The surface covered on dTDP-4-dehydrorhamnose 3,5-epimerase, an enzyme of bacterial dTDP-rhamnose synthesis, mixes greasy patches with strong charge of both signs. The target chain here comes from an unclassified member of the Chloroflexota. An acidic loop lies beside an exposed aromatic residue, and a second region, part helix and part loop, carries basic residues, small alanines and another acidic stretch. The binder is a 65-residue minibinder with three helices joined by loops. Both the structures and the binding effects described here are computed, not measured, and could be wrong.

Target sequence: MSSRIPGVERHALTPHTDPRGTLRELWRRSSQPIEVRQVLVTSSTAGTLRGMHYHLRQSDLCYVVTGAIFMALVDLRSDPRVKEEIRLGDSESIFIPPGVAHGYATEKGATVCYLLTEEVDGSDEFGFRYDDRDAAIRWPIAQPTLSPRDRDAGTLAAAGSAVRAHLGRPVGSVR

Starting binder sequence: MRPITRETLEEIVRQNPGSAYARRLARIIEVRAAFGLFDESGALLPGPLPPEARAQQEEIMDADR

Structure prediction before any mutation:
Amino acid sequence: MSSRIPGVERHALTPHTDPRGTLRELWRRSSQPIEVRQVLVTSSTAGTLRGMHYHLRQSDLCYVVTGAIFMALVDLRSDPRVKEEIRLGDSESIFIPPGVAHGYATEKGATVCYLLTEEVDGSDEFGFRYDDRDAAIRWPIAQPTLSPRDRDAGTLAAAGSAVRAHLGRPVGSVR
Amino acid sequence: MRPITRETLEEIVRQNPGSAYARRLARIIEVRAAFGLFDESGALLPGPLPPEARAQQEEIMDADR
Repeated sequence: MSSRIPGVERHALTPHTDPRGTLRELWRRSSQPIEVRQVLVTSSTAGTLRGMHYHLRQSDLCYVVTGAIFMALVDLRSDPRVKEEIRLGDSESIFIPPGVAHGYATEKGATVCYLLTEEVDGSDEFGFRYDDRDAAIRWPIAQPTLSPRDRDAGTLAAAGSAVRAHLGRPVGSVR
Repeated sequence: MRPITRETLEEIVRQNPGSAYARRLARIIEVRAAFGLFDESGALLPGPLPPEARAQQEEIMDADR
């Protein structure tokens, strides 16, 4: 599978099922040589939205362990920005490089596993509002449950400026 | 891969006035500076954090894991 956003990778996971249940290989270093430094599992209740989040150095490999999510991706590295909206269940994982903003909503609840290339220490965690008018993400939940941080996030424009400045690219050079 | 610099973090703080991200990030910049965790060019030193710095940062981050 592929994404329209450079460096985002969608990986189909092969299920192996028998009367005891299902086994899926989430990650193998020899086929996906990323430097995993931290693994996190989140449990999100029905109606929860987490996002939008971006990193300047960290990459995330994200997998929905149970349930389903609606994920939004916004490429902050480019102008004009590319947006992608996808539905994910337990049949695939998604790799998200630095400079690609991401968030998800879950109508019925989900457990999500993240393999991160950095240890989270607050210095590489940034965001913008999930309902930013320029992002115009078509979330399937009208009044999602948000963390205080996600509720009080800034703008897509500020996030785009930050990522492009970090990369040494003129802001608005491809206006 | 480009290092994250103090200048970059401070600009993000300035560009997001009043946001919870900016307030948290400003506190993290203060901790990193207090423990000498920016090099002479302003780049963040890579982890792991010294235990004392980690403890202060964990306190800042406890709201938003």

In the starting model, the binder's second helix crosses the middle of the site. Its L25 packs against target F126, as do L9 and I12 from the first helix. Binder I28 rests on target G122 and S123, R32 forms a salt bridge with D121, and R24 forms one with E125. From the third helix, M61 covers D121 and G122, while Q57 hydrogen-bonds to the backbone of D121. At the other end, binder R2 reaches H166 and L167, and A20 pairs backbone to backbone with D152. This design is the first template.

The first variant carries I12L, L25T, R32H and M61H, and the set is expected to hurt binding badly. L12 still packs on target F126 and A162, but T25 hardly reaches F126, H32 loses the salt bridge with D121, and H61 has no lasting contact. Lost greasy contact and lost charge pairing may both contribute, though the shares of the four mutations cannot be separated. The template stays as it was.

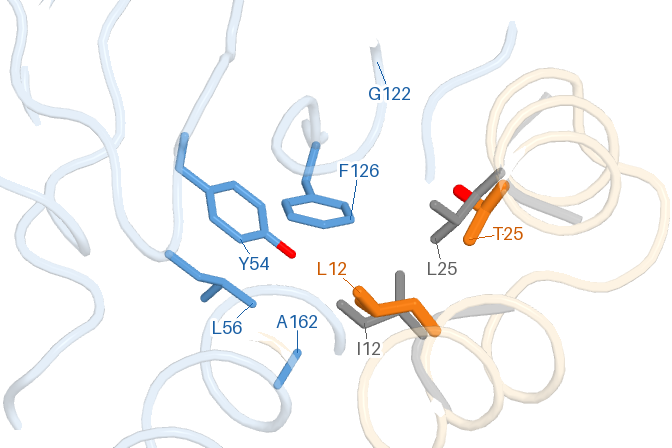
Close-up of I12L and L25T, with old side chains in gray, new ones in orange and target residues Y54, L56, G122, F126 and A162 in blue. Only one of the repeated predictions is pictured each time, with dashes for its possible hydrogen bonds; the text follows the consensus of the predictions, so the two can differ.

T8D, in the first helix, leaves predicted binding about level. T8 only grazes target L56, whereas D8 packs on L56, H166 and R169, hydrogen-bonds to H166 and forms a salt bridge with R169. An acid suits this basic corner, but contacts elsewhere are lost, including the Y21 hydrogen bond to H53, and these may offset the gain. The mutation is not carried forward.

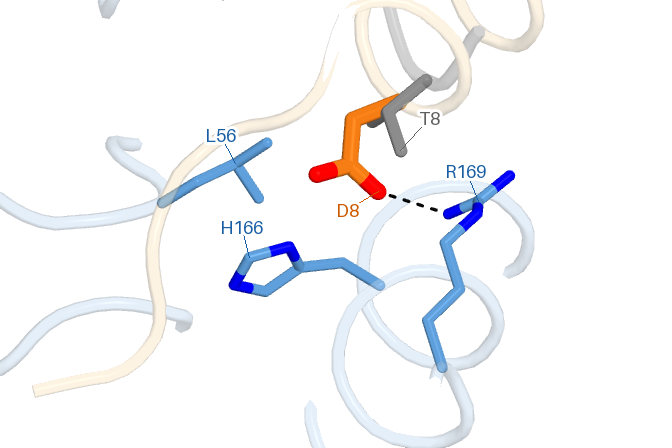
Close-up of T8D with target residues L56, H166 and R169.

I28F, in the second helix, makes a far poorer predicted binder. The residue touches target G122 and S123 both before and after, so the direct contact does not account for the drop. The nearby R32 does lose its salt bridge with D121, and the bulkier aromatic ring may be disturbing its surroundings. The template keeps I28.

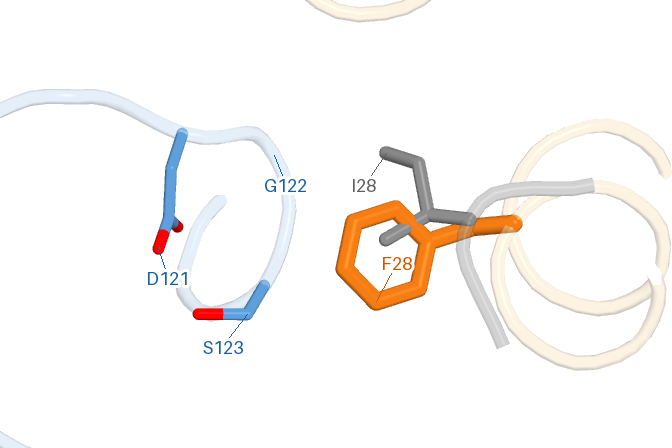
Close-up of I28F with target residues D121, G122 and S123.

Q57A, in the third helix, is a better predicted binder and becomes the template. Q57 hydrogen-bonds to the backbone of target D121, while A57 scarcely meets that residue. In exchange, binder L44 now packs on S123 and L49 on D121. The smaller side chain may leave room for these leucines, although the contacts give only a partial explanation.

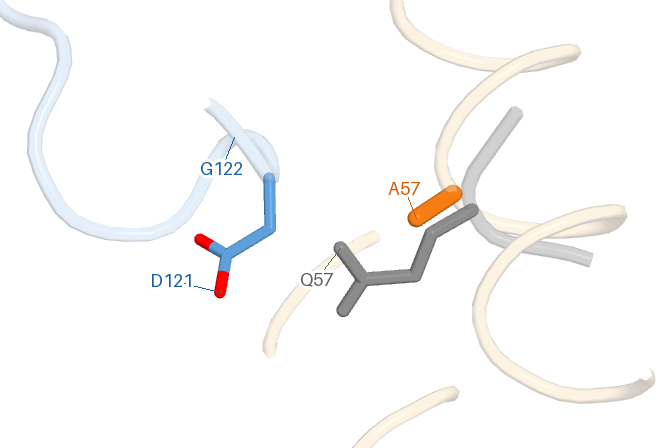
Close-up of Q57A with target residues D121 and G122.

The next variant combines A20P, L25Y, M61L and D64L, and it is a far poorer predicted binder. In the template, A20 pairs with the backbone of target D152, L25 packs on F126, M61 covers V120, D121 and G122, and D64 lies on R149. The variant's placement on the target is too uncertain for its new contacts to be read. Proline cannot donate a backbone hydrogen bond, which may matter at position 20, but no single mutation can be blamed. The template is unchanged.

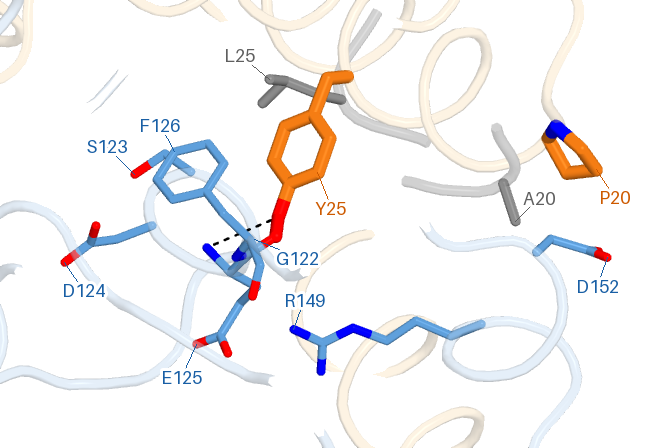
Close-up of L25Y and A20P with target residues G122, S123, D124, E125, F126, R149 and D152.

A20R, at the start of the second helix, is expected to help, and it joins the template. A20 offers little beyond its backbone pairing with target D152. R20 keeps that pairing, adds a salt bridge with D152 and spreads over P148 and R149. The likely benefit is the opposite charge placed against D152, even with the basic R149 close by.

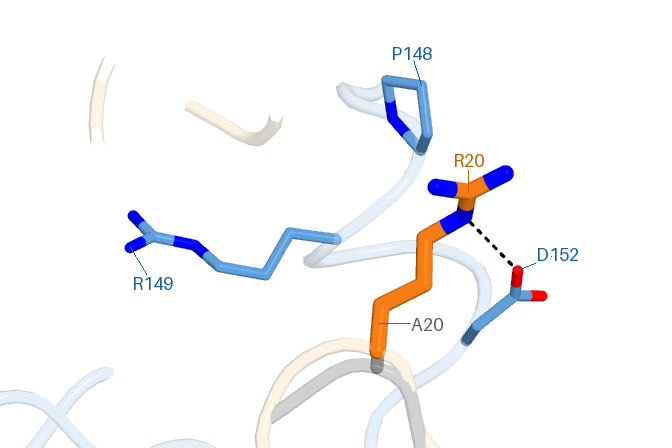
Close-up of A20R with target residues P148, R149 and D152.

M61K, in the third helix, is expected to hurt binding severely. M61 packs on target V120, D121 and G122, but K61 holds no steady contact, not even with the acidic D121. Exchanging a greasy side chain for a charged one probably gives up the packing without winning a salt bridge. Some contacts near D152 and H53 disappear as well. The template retains M61.

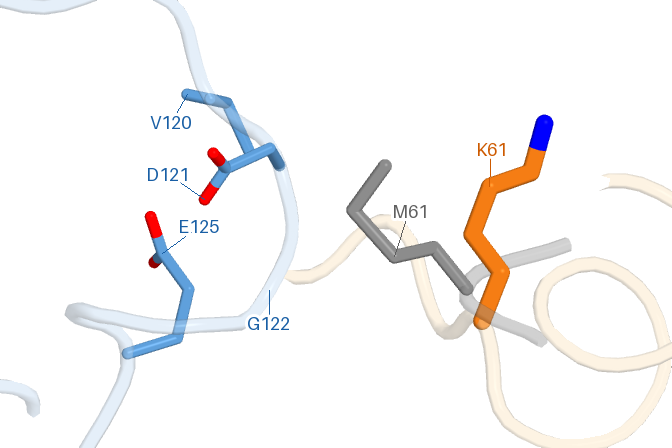
Close-up of M61K with target residues V120, D121, G122 and E125.

Another variant brings together T8D, P17A, S19N and R32K, and it is a better predicted binder, so all four mutations enter the template. D8 again hydrogen-bonds to target H166 and pairs with R169. N19, in the loop before the second helix, trades packing on A153 for packing on D152 and a hydrogen bond to its backbone. K32 keeps the salt bridge with D121, and position 17 touches nothing before or after. The added polar contacts fit the improvement, but the credit cannot be divided among the four.

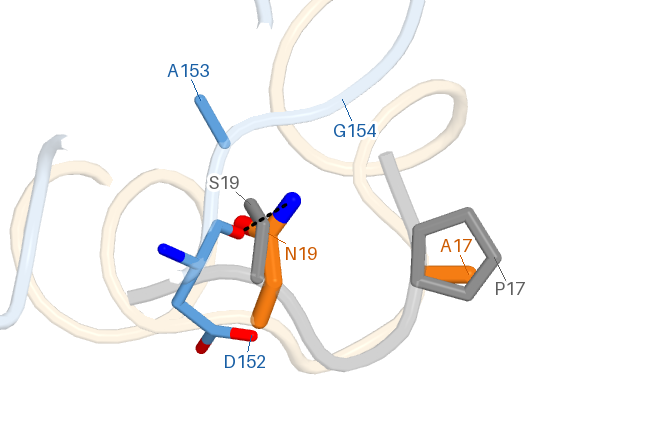
Close-up of S19N and P17A with target residues D152, A153 and G154.

E11K, in the first helix, makes a poorer predicted binder. E11 sits at the edge of target R169, and K11 packs on A165 instead. Placing a positive charge near the basic R169 is a plausible cause. Two more distant hydrogen bonds also go, from R54 to the backbone of V120 and from the backbone of R65 to R149. The template keeps E11.

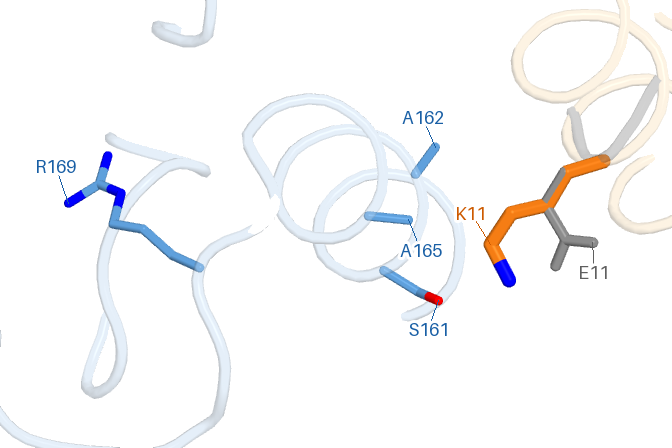
Close-up of E11K with target residues S161, A162, A165 and R169.

K32T, in the second helix, is expected to hurt by a wide margin. K32 forms a salt bridge with target D121, and the short, uncharged T32 makes no lasting contact. The loss of charge pairing is the simplest reading. The salt bridge between binder R24 and E125 is lost too. K32 remains in the template.

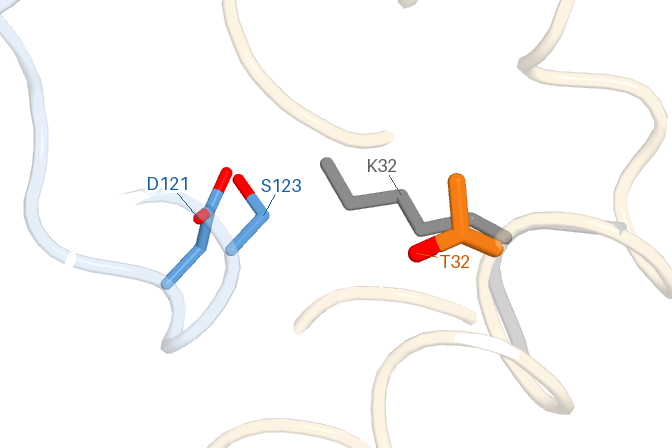
Close-up of K32T with target residues D121 and S123.

L44F, in the loop ahead of the third helix, is a poorer predicted binder. L44 only brushes target S123, while F44 packs on it, and K32 leans on S123 as well. More contact at this spot therefore goes with a worse result, and the contacts do not explain why. The template does not change.

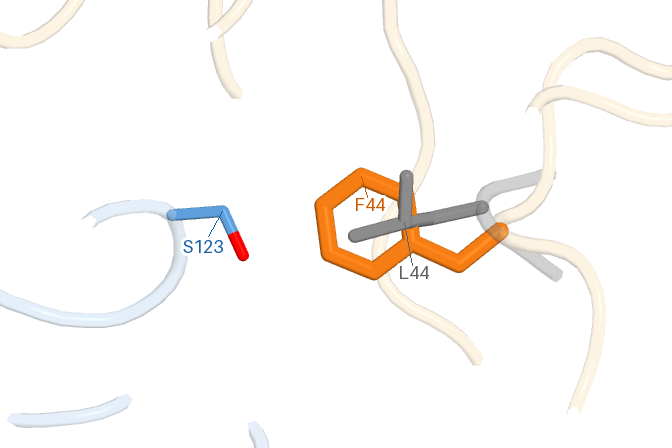
Close-up of L44F with target residue S123.

N19D, in the loop before the second helix, is expected to hurt. N19 hydrogen-bonds to the backbone of target D152 and packs on that residue, and D19 keeps only the packing. Two acids side by side probably repel each other. Y21 regains its hydrogen bond to H53, yet the overall prediction still falls. N19 stays.

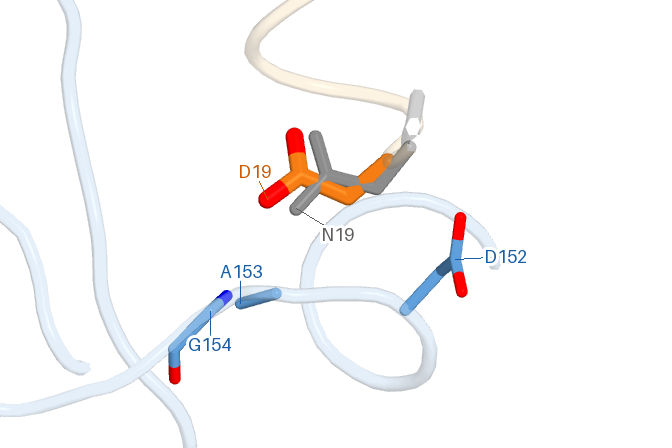
Close-up of N19D with target residues D152, A153 and G154.

L25V, in the middle of the second helix, makes a much poorer predicted binder. Both L25 and V25 pack on target F126, so the contact survives in kind. The smaller valine may cover the aromatic ring less fully, though the contacts alone do not show why the drop is so large. The template holds on to L25.

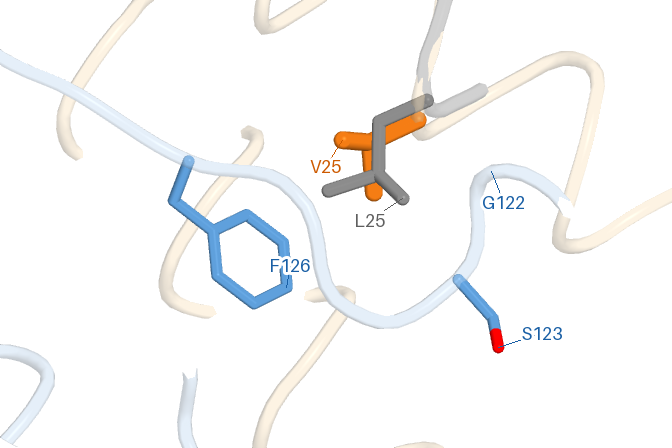
Close-up of L25V with target residues G122, S123 and F126.

Q15S, near the end of the first helix, makes no real difference to predicted binding. Q15 packs on target A158 and hydrogen-bonds to S161, whereas the shorter S15 scarcely reaches A158. R2 also loses some of its hydrogen bonds. That these losses carry no visible cost suggests Q15 contributes little, but the contacts do not say why. The template keeps Q15.

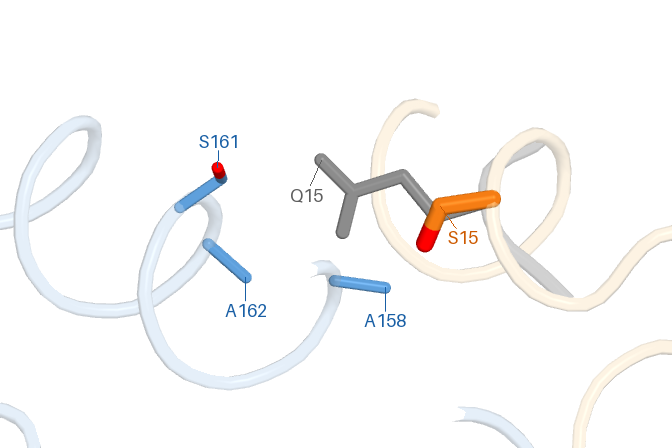
Close-up of Q15S with target residues A158, S161 and A162.

M61K returns, now on the newer template, and again it is expected to hurt badly. M61 covers target V120, D121 and G122 as before, and K61 once more finds no steady contact. The salt bridge between binder R24 and E125 also breaks. A charged side chain seems a poor replacement for greasy packing here in either background. M61 stays in place.

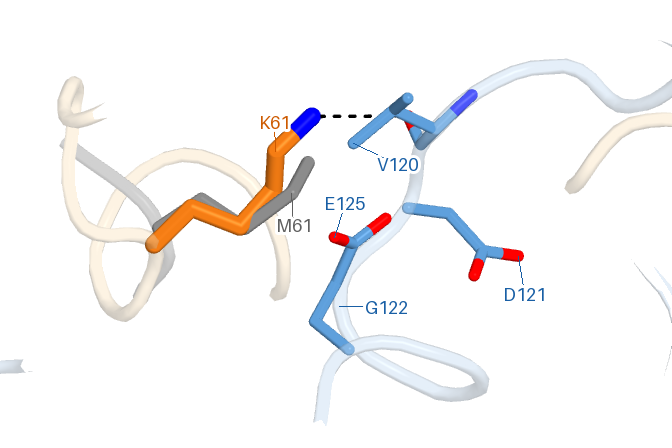
Close-up of M61K on the newer template with target residues V120, D121, G122 and E125.

E11R, N19I, L44I and D64S are made together, and the result is a far poorer predicted binder. In the template, N19 hydrogen-bonds to the backbone of target D152, while E11, L44 and D64 lie only at the fringe of the contact. The variant has no dependable placement, so its own contacts cannot be described. Isoleucine cannot replace N19's side-chain hydrogen bond, but the blame remains shared. None of the four is kept.

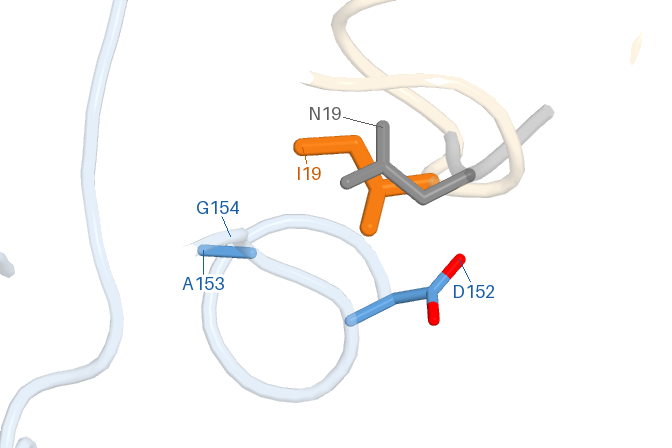
Close-up of N19I, laid onto the earlier design's pose, with target residues D152, A153 and G154.

D8E, L9M, M61Y and R65E form the next set, which is expected to hurt binding greatly. E8 keeps the hydrogen bond to target H166 but loses the salt bridge with R169. M9 leaves F126 for S123, Y61 holds on to V120 alone, and E65 loses the backbone hydrogen bond to R149. Contact weakens at several places at once, which fits the large drop without singling out a mutation. The template is unchanged.

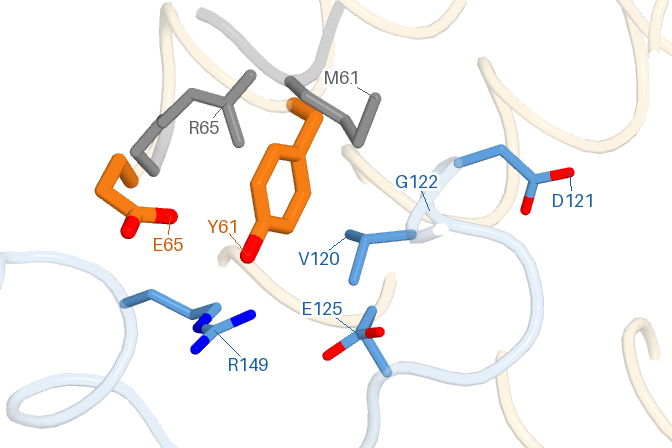
Close-up of M61Y and R65E with target residues V120, D121, G122, E125 and R149.

D8F, in the first helix, is a poorer predicted binder. D8 hydrogen-bonds to target H166 and pairs with R169, whereas F8 packs on L56, A162, A165 and H166. The greasy contact grows, but the charge pairing with R169 is gone, which probably costs more than the packing returns. D8 stays.

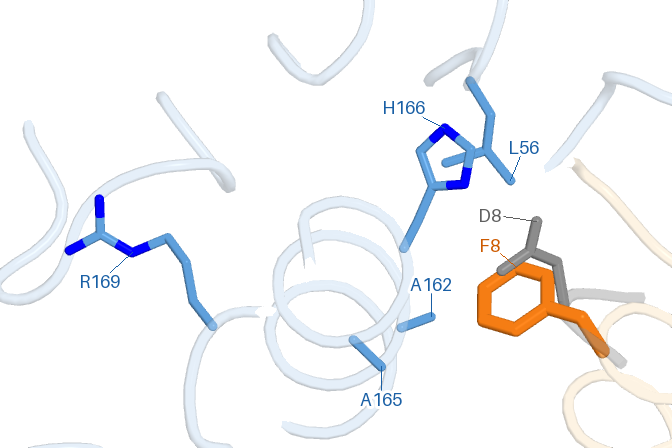
Close-up of D8F with target residues L56, A162, A165, H166 and R169.

The best design is therefore the template carrying T8D, P17A, S19N, A20R, R32K and Q57A, and it is a far better predicted binder than the starting design.

Final binder sequence: MRPITREDLEEIVRQNAGNRYARRLARIIEVKAAFGLFDESGALLPGPLPPEARAQAEEIMDADR

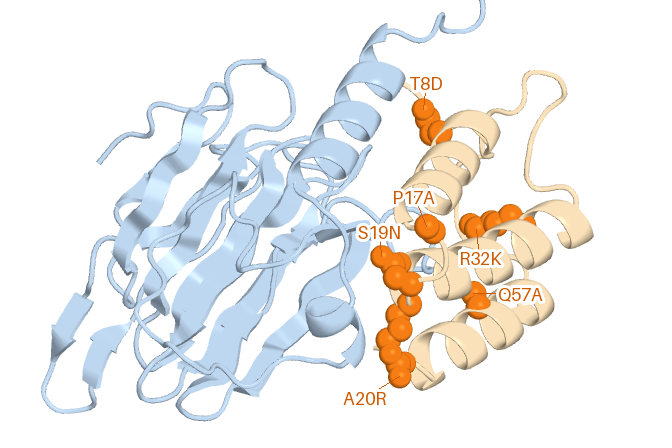
The whole final complex, with the target in pale blue, the binder in pale orange and the side chains that differ from the start shown as orange spheres.

The predictions favor a binder that matches this target's alternation of greasy and charged ground. Around F126, position 25 needs leucine: valine alone costs a great deal, and threonine and tyrosine appear only in sets that fail. L9 and I12 pack on the same aromatic residue, but they are never tested alone. Beside it, I28 suits G122 and S123 better than phenylalanine does. M61 should stay greasy and flexible over V120, D121 and G122. Lysine there fails in two backgrounds, while histidine, leucine and tyrosine are clouded by the mutations that accompany them.

Charge needs the right partner. Position 32 calls for a positive side chain facing D121: arginine and lysine both make the salt bridge, and threonine loses it at a high price. Position 20 favors arginine against D152. Position 19 favors asparagine over aspartate next to that same acid, though the step from serine to asparagine is tested only in company. Near H166 and R169, an acid at position 8 is preferred to phenylalanine, but replacing threonine with aspartate brings no gain by itself in the starting design. A positive charge at position 11, close to R169, is best avoided.

More contact is not always better. Alanine is favored over glutamine at position 57 despite a lost hydrogen bond, phenylalanine at position 44 adds packing but lowers the prediction, and position 15 tolerates serine with little change.